Changes to an antibody Fv against arsenate reductase

The target was arsenate reductase from a Xanthomonadales bacterium, possibly a single domain of it.

Target sequence: MLTVYGIKQCDTCRKALKWLEAQGIDHRFHDFRVDGLSADLLQNWLGSPYAGKVVNRRSTTWRQLSDEQRQLEGAELVELLLERPTLIKRPVFTRDEIVAIGFKPAELAEL

Starting heavy (HC) and light (LC) variable domains, each numbered sequentially: VH: EVQLVESGGGLVQPGGSLRLSCAASGFTFDYLKMSWVRQAPGKGLEWVATISFDGSAKYYLDSVKGRFTISRDSSKNTLYLQMNSLRAEDTAVYYCAPTGGSSFAYWGQGTLVTVSS VL: DIQMTQSPSSLSASVGDRVTITCKASQNIYSFLAWYQQKPGKAPKTLIYLASNLHTGVPSRFSGSGSGTDFTLTISSLQPEDFATYFCLQFASSRWTFGQGTKVEIK

All structures and outcomes were computed rather than measured, so every binding effect is a prediction.

Step 1 combined HC A57E, HC G100D and LC S94R. HC Ala57 had only grazed target Gln71, as had HC Gly100 with target Gly47 and Ser48, and LC Ser94 with target Glu73. In this variant, predicted binding was weaker than in the starting template, which was kept. No reliable pose emerged. Three larger, charged side chains may have been hard to accommodate, but none could be singled out.

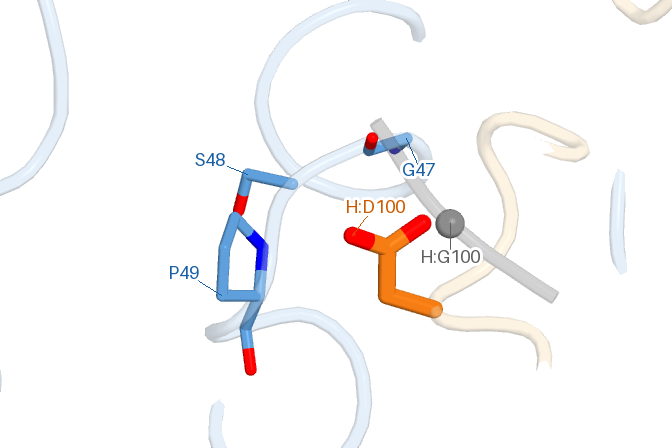
HC G100D near target Gly47, Ser48 and Pro49, with the old side chain gray, the new one orange and target residues blue. Throughout, dashed lines are the polar contacts of just the one model drawn; the text counts only contacts that most of the models share.

Step 2 was LC A92V, in CDR-L3, where Ala92 formed a backbone-to-backbone hydrogen bond with target Ala75. The variant was predicted to lower affinity sharply and was dropped. It could not be placed on the target with confidence. A backbone bond requires close approach, which a branched valine may have obstructed.

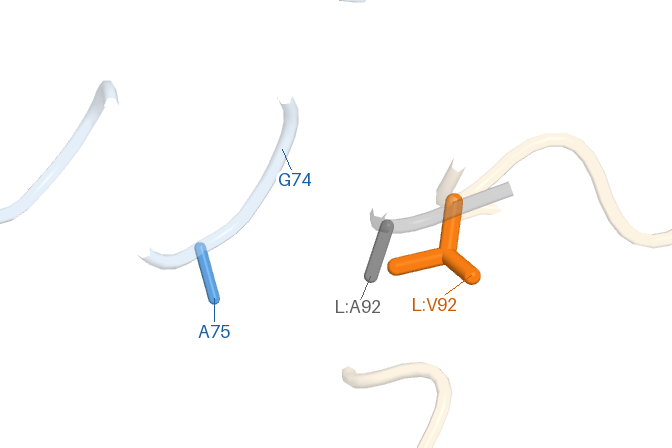
LC A92V beside target Gly74 and Ala75.

Step 3 was HC K33N, in CDR-H1. Lys33 had lain against target Glu73 and formed a salt bridge with it. With this change, the target was predicted to find the Fv a tighter partner, and the variant became the template. Asn33 hydrogen-bonded to the same glutamate. A short, neutral donor may have served this loop residue at less cost than a long, flexible lysine that had to be ordered and partly stripped of water.

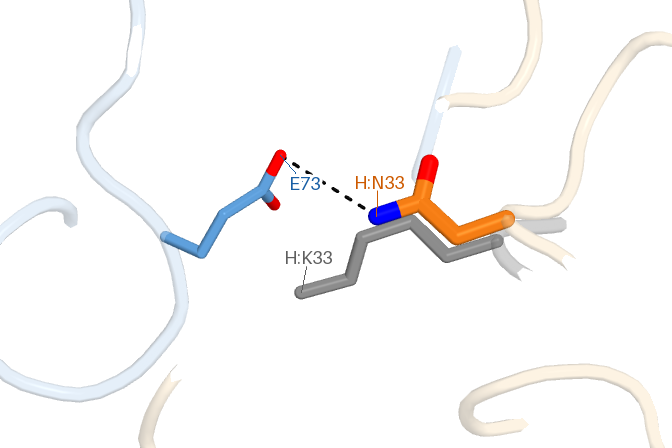
HC K33N with target Glu73.

Step 4 was LC I29L, at a CDR-L1 position with no consistent target contact. Against the template, modelled binding was stronger, and the change was carried forward. Leu29 only brushed target Ala75, while HC Phe104 regained a contact with target Pro49 seen in the starting design. So little direct contact hardly explained the gain, though leucine may have adjusted the loop carrying LC Tyr30 and Phe32.

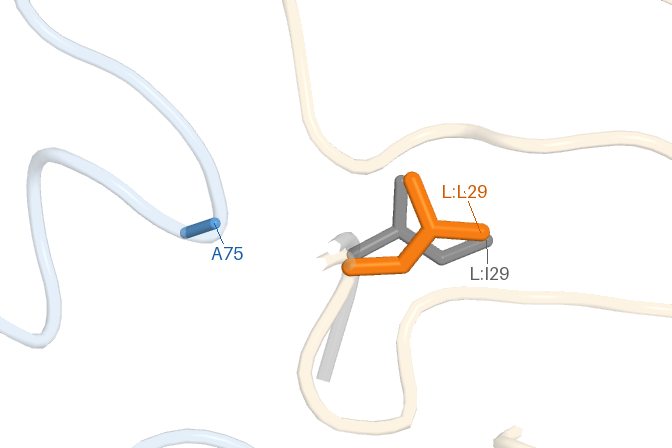
LC I29L near target Ala75.

Step 5 was HC S103L, in CDR-H3, where the serine made only marginal contact with target Pro49. The computed effect on binding was a decrease, so the serine stayed. Leu103 did rest against Pro49, ordinarily a reasonable nonpolar pairing. The contacts left the loss unexplained, although the added bulk may have strained the loop.

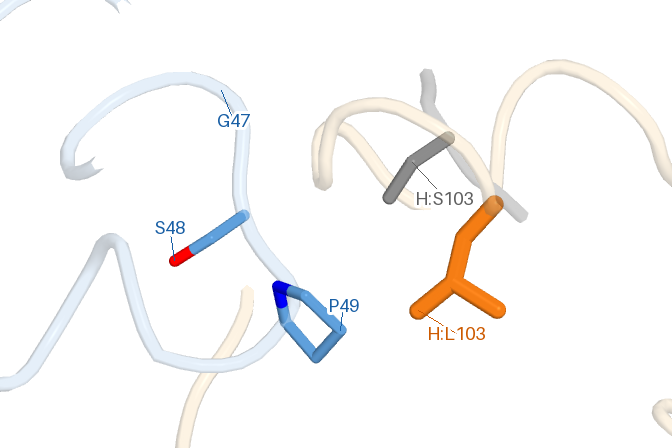
HC S103L beside target Gly47, Ser48 and Pro49.

Step 6 combined HC Y31F, N33S and S52M. Tyr31 had lain against target Pro49, Tyr50 and Lys53, with a backbone-to-backbone hydrogen bond to Gly52. HC Asn33 had bonded to target Glu73, and HC Ser52 had no lasting contact. In this variant, the predicted hold on the target was much stronger than in the template, and all three changes were adopted. Phe31 kept the tyrosine's contacts, suggesting that the hydroxyl was dispensable, and Ser33 kept the bond to Glu73. Met52 reached from CDR-H2 to target Gln71 and Glu73, and HC Ala57 settled against Gln71. Covering the nonpolar stems of those two target side chains plausibly helped, but no change was tested alone.

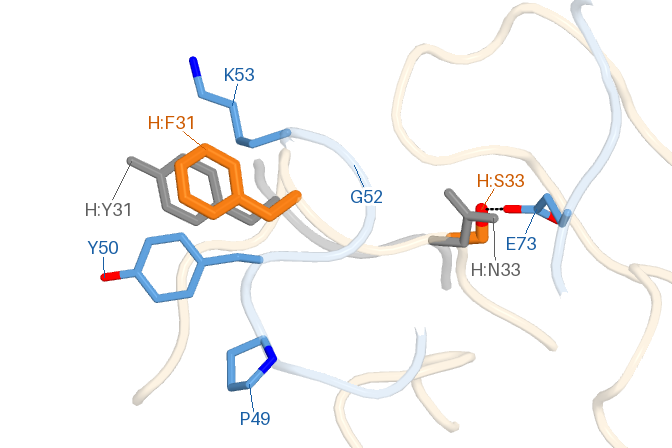
HC Y31F and N33S with target Pro49, Tyr50, Gly52, Lys53 and Glu73.

Step 7 combined HC T99R, HC S103W and LC F32I. HC Thr99 and Ser103 had just skimmed target Glu73 and Pro49, respectively, whereas LC Phe32 sat against target Gln43, Leu46, Gly74, Ala75 and Val78. The variant was classed as strongly affinity-lowering in the prediction and was set aside. It gave no dependable pose. Crowding in CDR-H3, loss of the aromatic ring in CDR-L1, or both could have been responsible.

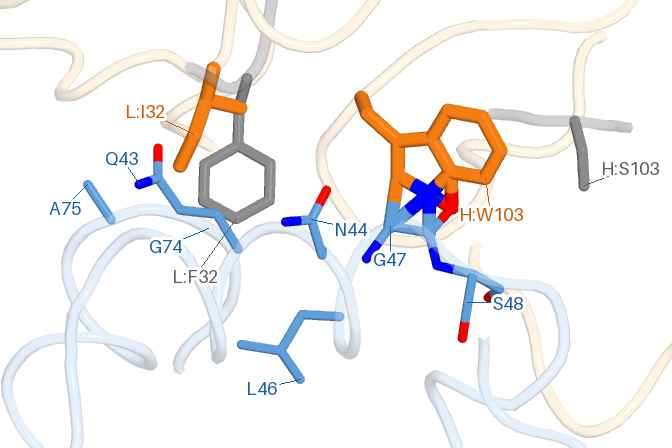
LC F32I and HC S103W with target Gln43, Asn44, Leu46, Gly47, Ser48, Gly74 and Ala75.

Step 8 was LC F32S alone, replacing the ring that covered the target patch around Leu46, Ala75 and Val78. The target was predicted to find this Fv a far looser partner, and the template was unchanged. The model settled on no convincing arrangement. A small polar serine probably left this largely nonpolar surface between two helices unfilled.

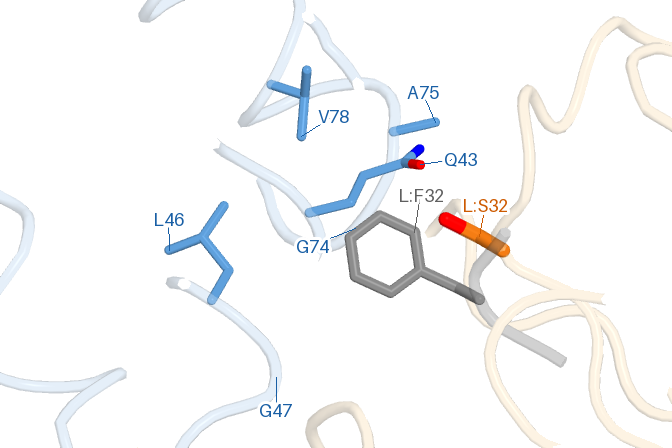
LC F32S facing target Gln43, Leu46, Gly47, Gly74, Ala75 and Val78.

Step 9 was LC L50F, in CDR-L2, where the leucine rested on target Gly47. Compared with the template, predicted binding was weaker, so leucine was retained. Phe50 kept Gly47 and extended to target Gln43 and Asn44. The wider contact did not account for the result, but a rigid ring may have fitted poorly against these polar helix residues.

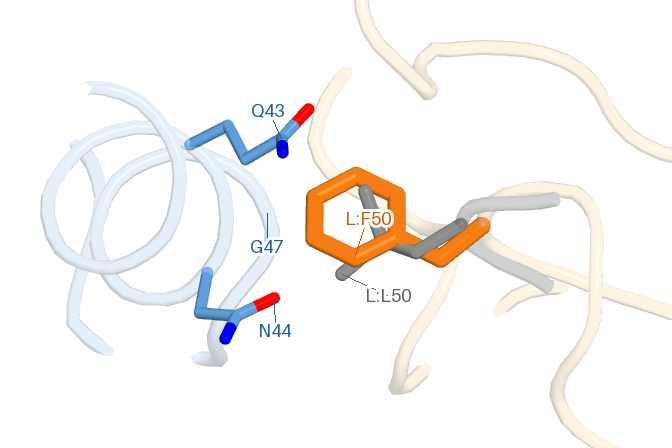
LC L50F with target Gln43, Asn44 and Gly47.

Step 10 combined HC L32I, T99K and F104V. Leu32 and Phe104 had both pressed on target Pro49, and HC Thr99 had lightly touched target Glu73. The computed effect on binding was about nil, and the template stayed. Ile32 and Val104 both kept contact with Pro49, Lys99 formed a salt bridge with Glu73, and HC Ser102 came to rest on target Ser48. The changes may each have mattered little, or gains may have cancelled losses.

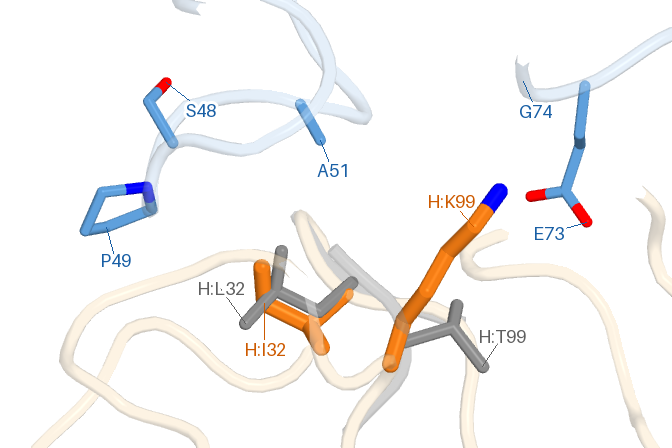
HC L32I and T99K with target Ser48, Pro49, Ala51, Glu73 and Gly74.

Step 11 was LC A92S, again at the alanine whose backbone bonded to target Ala75. In this variant, modelled binding was weaker than in the template, and the change was discarded. Ser92 preserved the backbone bond and added a side-chain hydrogen bond to the Ala75 backbone. That bond may not have repaid the cost of burying a hydroxyl. With valine also disfavored, the site appeared to have little room beyond a methyl group.

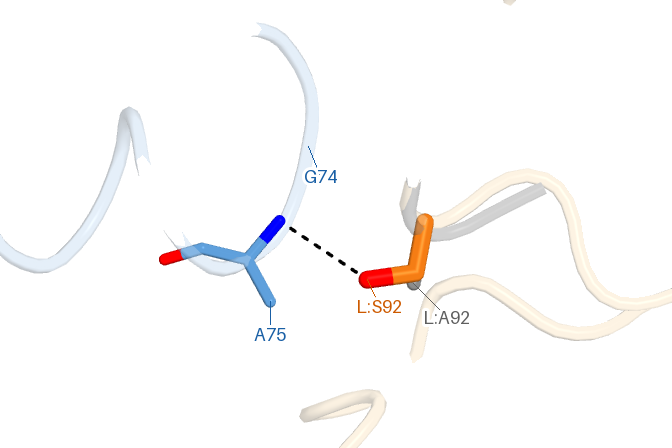
LC A92S beside target Gly74 and Ala75.

Step 12 was LC Y30N, in CDR-L1. Tyr30 had spanned target Ala39, Ala75, Val78 and Glu79 and hydrogen-bonded to Glu79. The variant was predicted to reduce affinity greatly and was not kept. Its position on the target was uncertain. Asparagine could donate a hydrogen bond, but probably lacked both the reach to Glu79 and the broad face needed to cover the nonpolar helix residues.

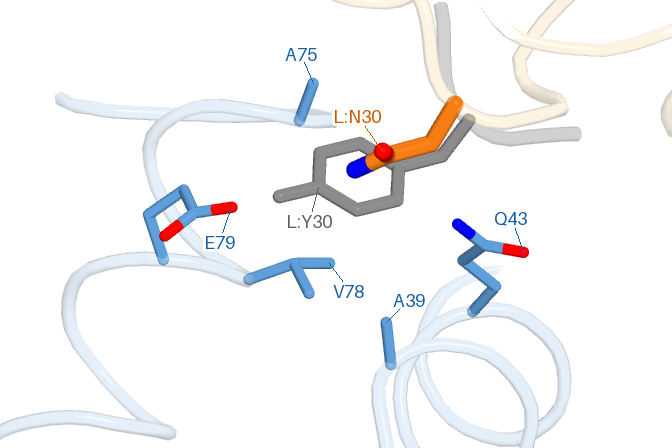
LC Y30N with target Ala39, Gln43, Ala75, Val78 and Glu79.

Step 13 was HC F53N, in CDR-H2, where the template's ring lay against target Gly52 and Arg57. With this change, the target was expected to find the Fv a looser partner, so phenylalanine remained. Asn53 hydrogen-bonded to Arg57 but gave up the packing. A flat ring can lie close to both glycine and arginine, which was apparently worth more than one polar bond.

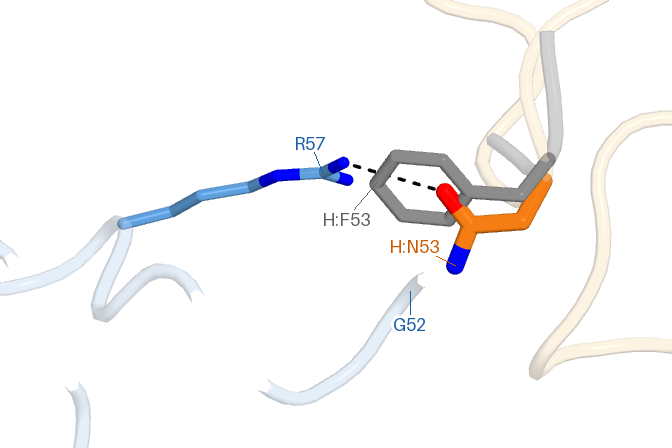
HC F53N with target Gly52 and Arg57.

Step 14 was HC S33H, at the serine that hydrogen-bonded to target Glu73. Against the template, predicted binding was much weaker, and Ser33 was kept. His33 both bonded to Glu73 and leaned on it. However, HC Met52 lost contact with target Gln71, and LC Ser94 lost a hydrogen bond to Glu73 that it had acquired in the template. The bulky imidazole likely displaced its neighbors around the glutamate.

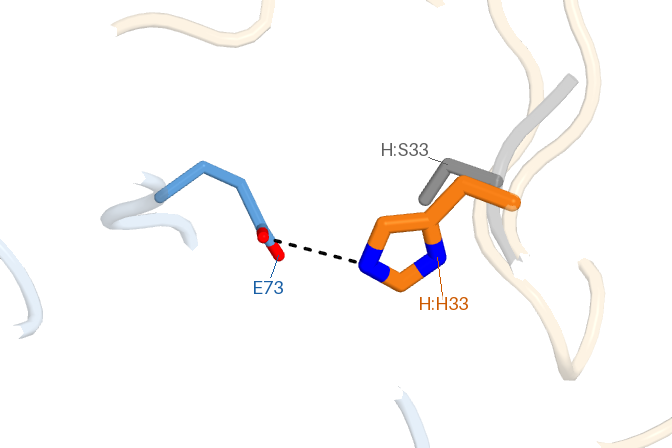
HC S33H with target Glu73.

Step 15 was LC F32L, exchanging the ring on target Gln43, Leu46, Gly74, Ala75 and Val78 for an aliphatic side chain. The computed effect on binding was a large decrease, and the template stood. No trustworthy pose was found. As with serine, the likely problem was incomplete coverage, and hydrophobicity alone seemed unable to replace the ring's size and flat shape.

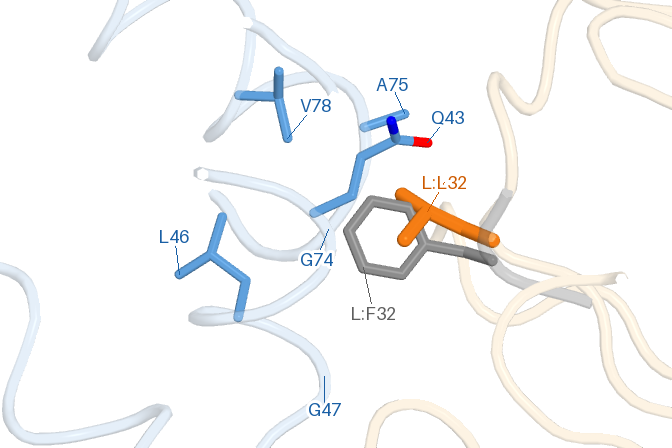
LC F32L, laid onto the earlier design's pose, with target Gln43, Leu46, Gly47, Gly74, Ala75 and Val78.

Step 16 combined HC A57G, LC F32W and LC S94R. HC Ala57 had rested on target Gln71, LC Phe32 had covered the patch around target Leu46, and LC Ser94 had bonded to target Glu73. In this variant, predicted binding was far weaker than in the template, and none of the changes was adopted. Gly57 scarcely reached Gln71. Trp32 hydrogen-bonded to target Gln43 and gained Gly47 but lost Val78, while LC Leu50 lost Gly47. Arg94 traded the Glu73 bond for one to the Gln71 backbone and lay against both residues, and HC Tyr59 also bonded to Gln71. The larger side chains may have disturbed the fit, though the cause could not be isolated.

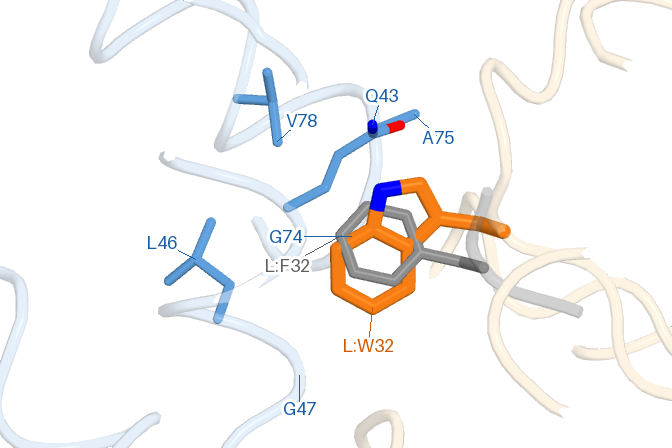
LC F32W with target Gln43, Leu46, Gly47, Gly74, Ala75 and Val78.

The best design came from step 6 and differed from the start by HC Y31F, K33S and S52M and LC I29L. It had a confidently modelled interface and much stronger predicted binding than the starting Fv.

Final sequences: VH: EVQLVESGGGLVQPGGSLRLSCAASGFTFDFLSMSWVRQAPGKGLEWVATIMFDGSAKYYLDSVKGRFTISRDSSKNTLYLQMNSLRAEDTAVYYCAPTGGSSFAYWGQGTLVTVSS VL: DIQMTQSPSSLSASVGDRVTITCKASQNLYSFLAWYQQKPGKAPKTLIYLASNLHTGVPSRFSGSGSGTDFTLTISSLQPEDFATYFCLQFASSRWTFGQGTKVEIK

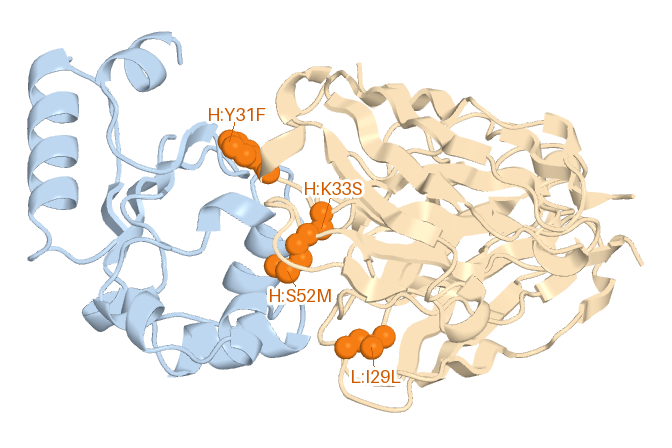
The final complex, with the target pale blue, the binder pale orange and side chains that differ from the start as orange spheres.

The predictions favored aromatic coverage of the target's helical patch, with LC Phe32 over Leu46, Ala75 and Val78, and LC Tyr30 reaching Glu79. Alongside them, LC Ser31 bonded to target Gln43, alanine suited LC 92 next to target Ala75, and leucine was preferred at LC 29 and 50. Target Pro49 was held by nonpolar HC Phe31, Leu32 and Phe104, with backbone bonds from HC Phe31 to target Gly52 and HC Gly101 to target Gly47. HC Phe53 supplied a ring against target Gly52 and Arg57. Target Glu73 was best served by small neutral donors, HC Ser33 and LC Ser94, with HC Met52 and Ala57 packing on neighboring Gln71.

The predictions disfavored removing the rings at LC 30, LC 32 or HC 53, and adding bulk at HC 33, HC 103, LC 50 or LC 92. An extra hydrogen bond or salt bridge did not by itself signal better predicted binding, and preserving the close fit of neighboring residues appeared to matter more.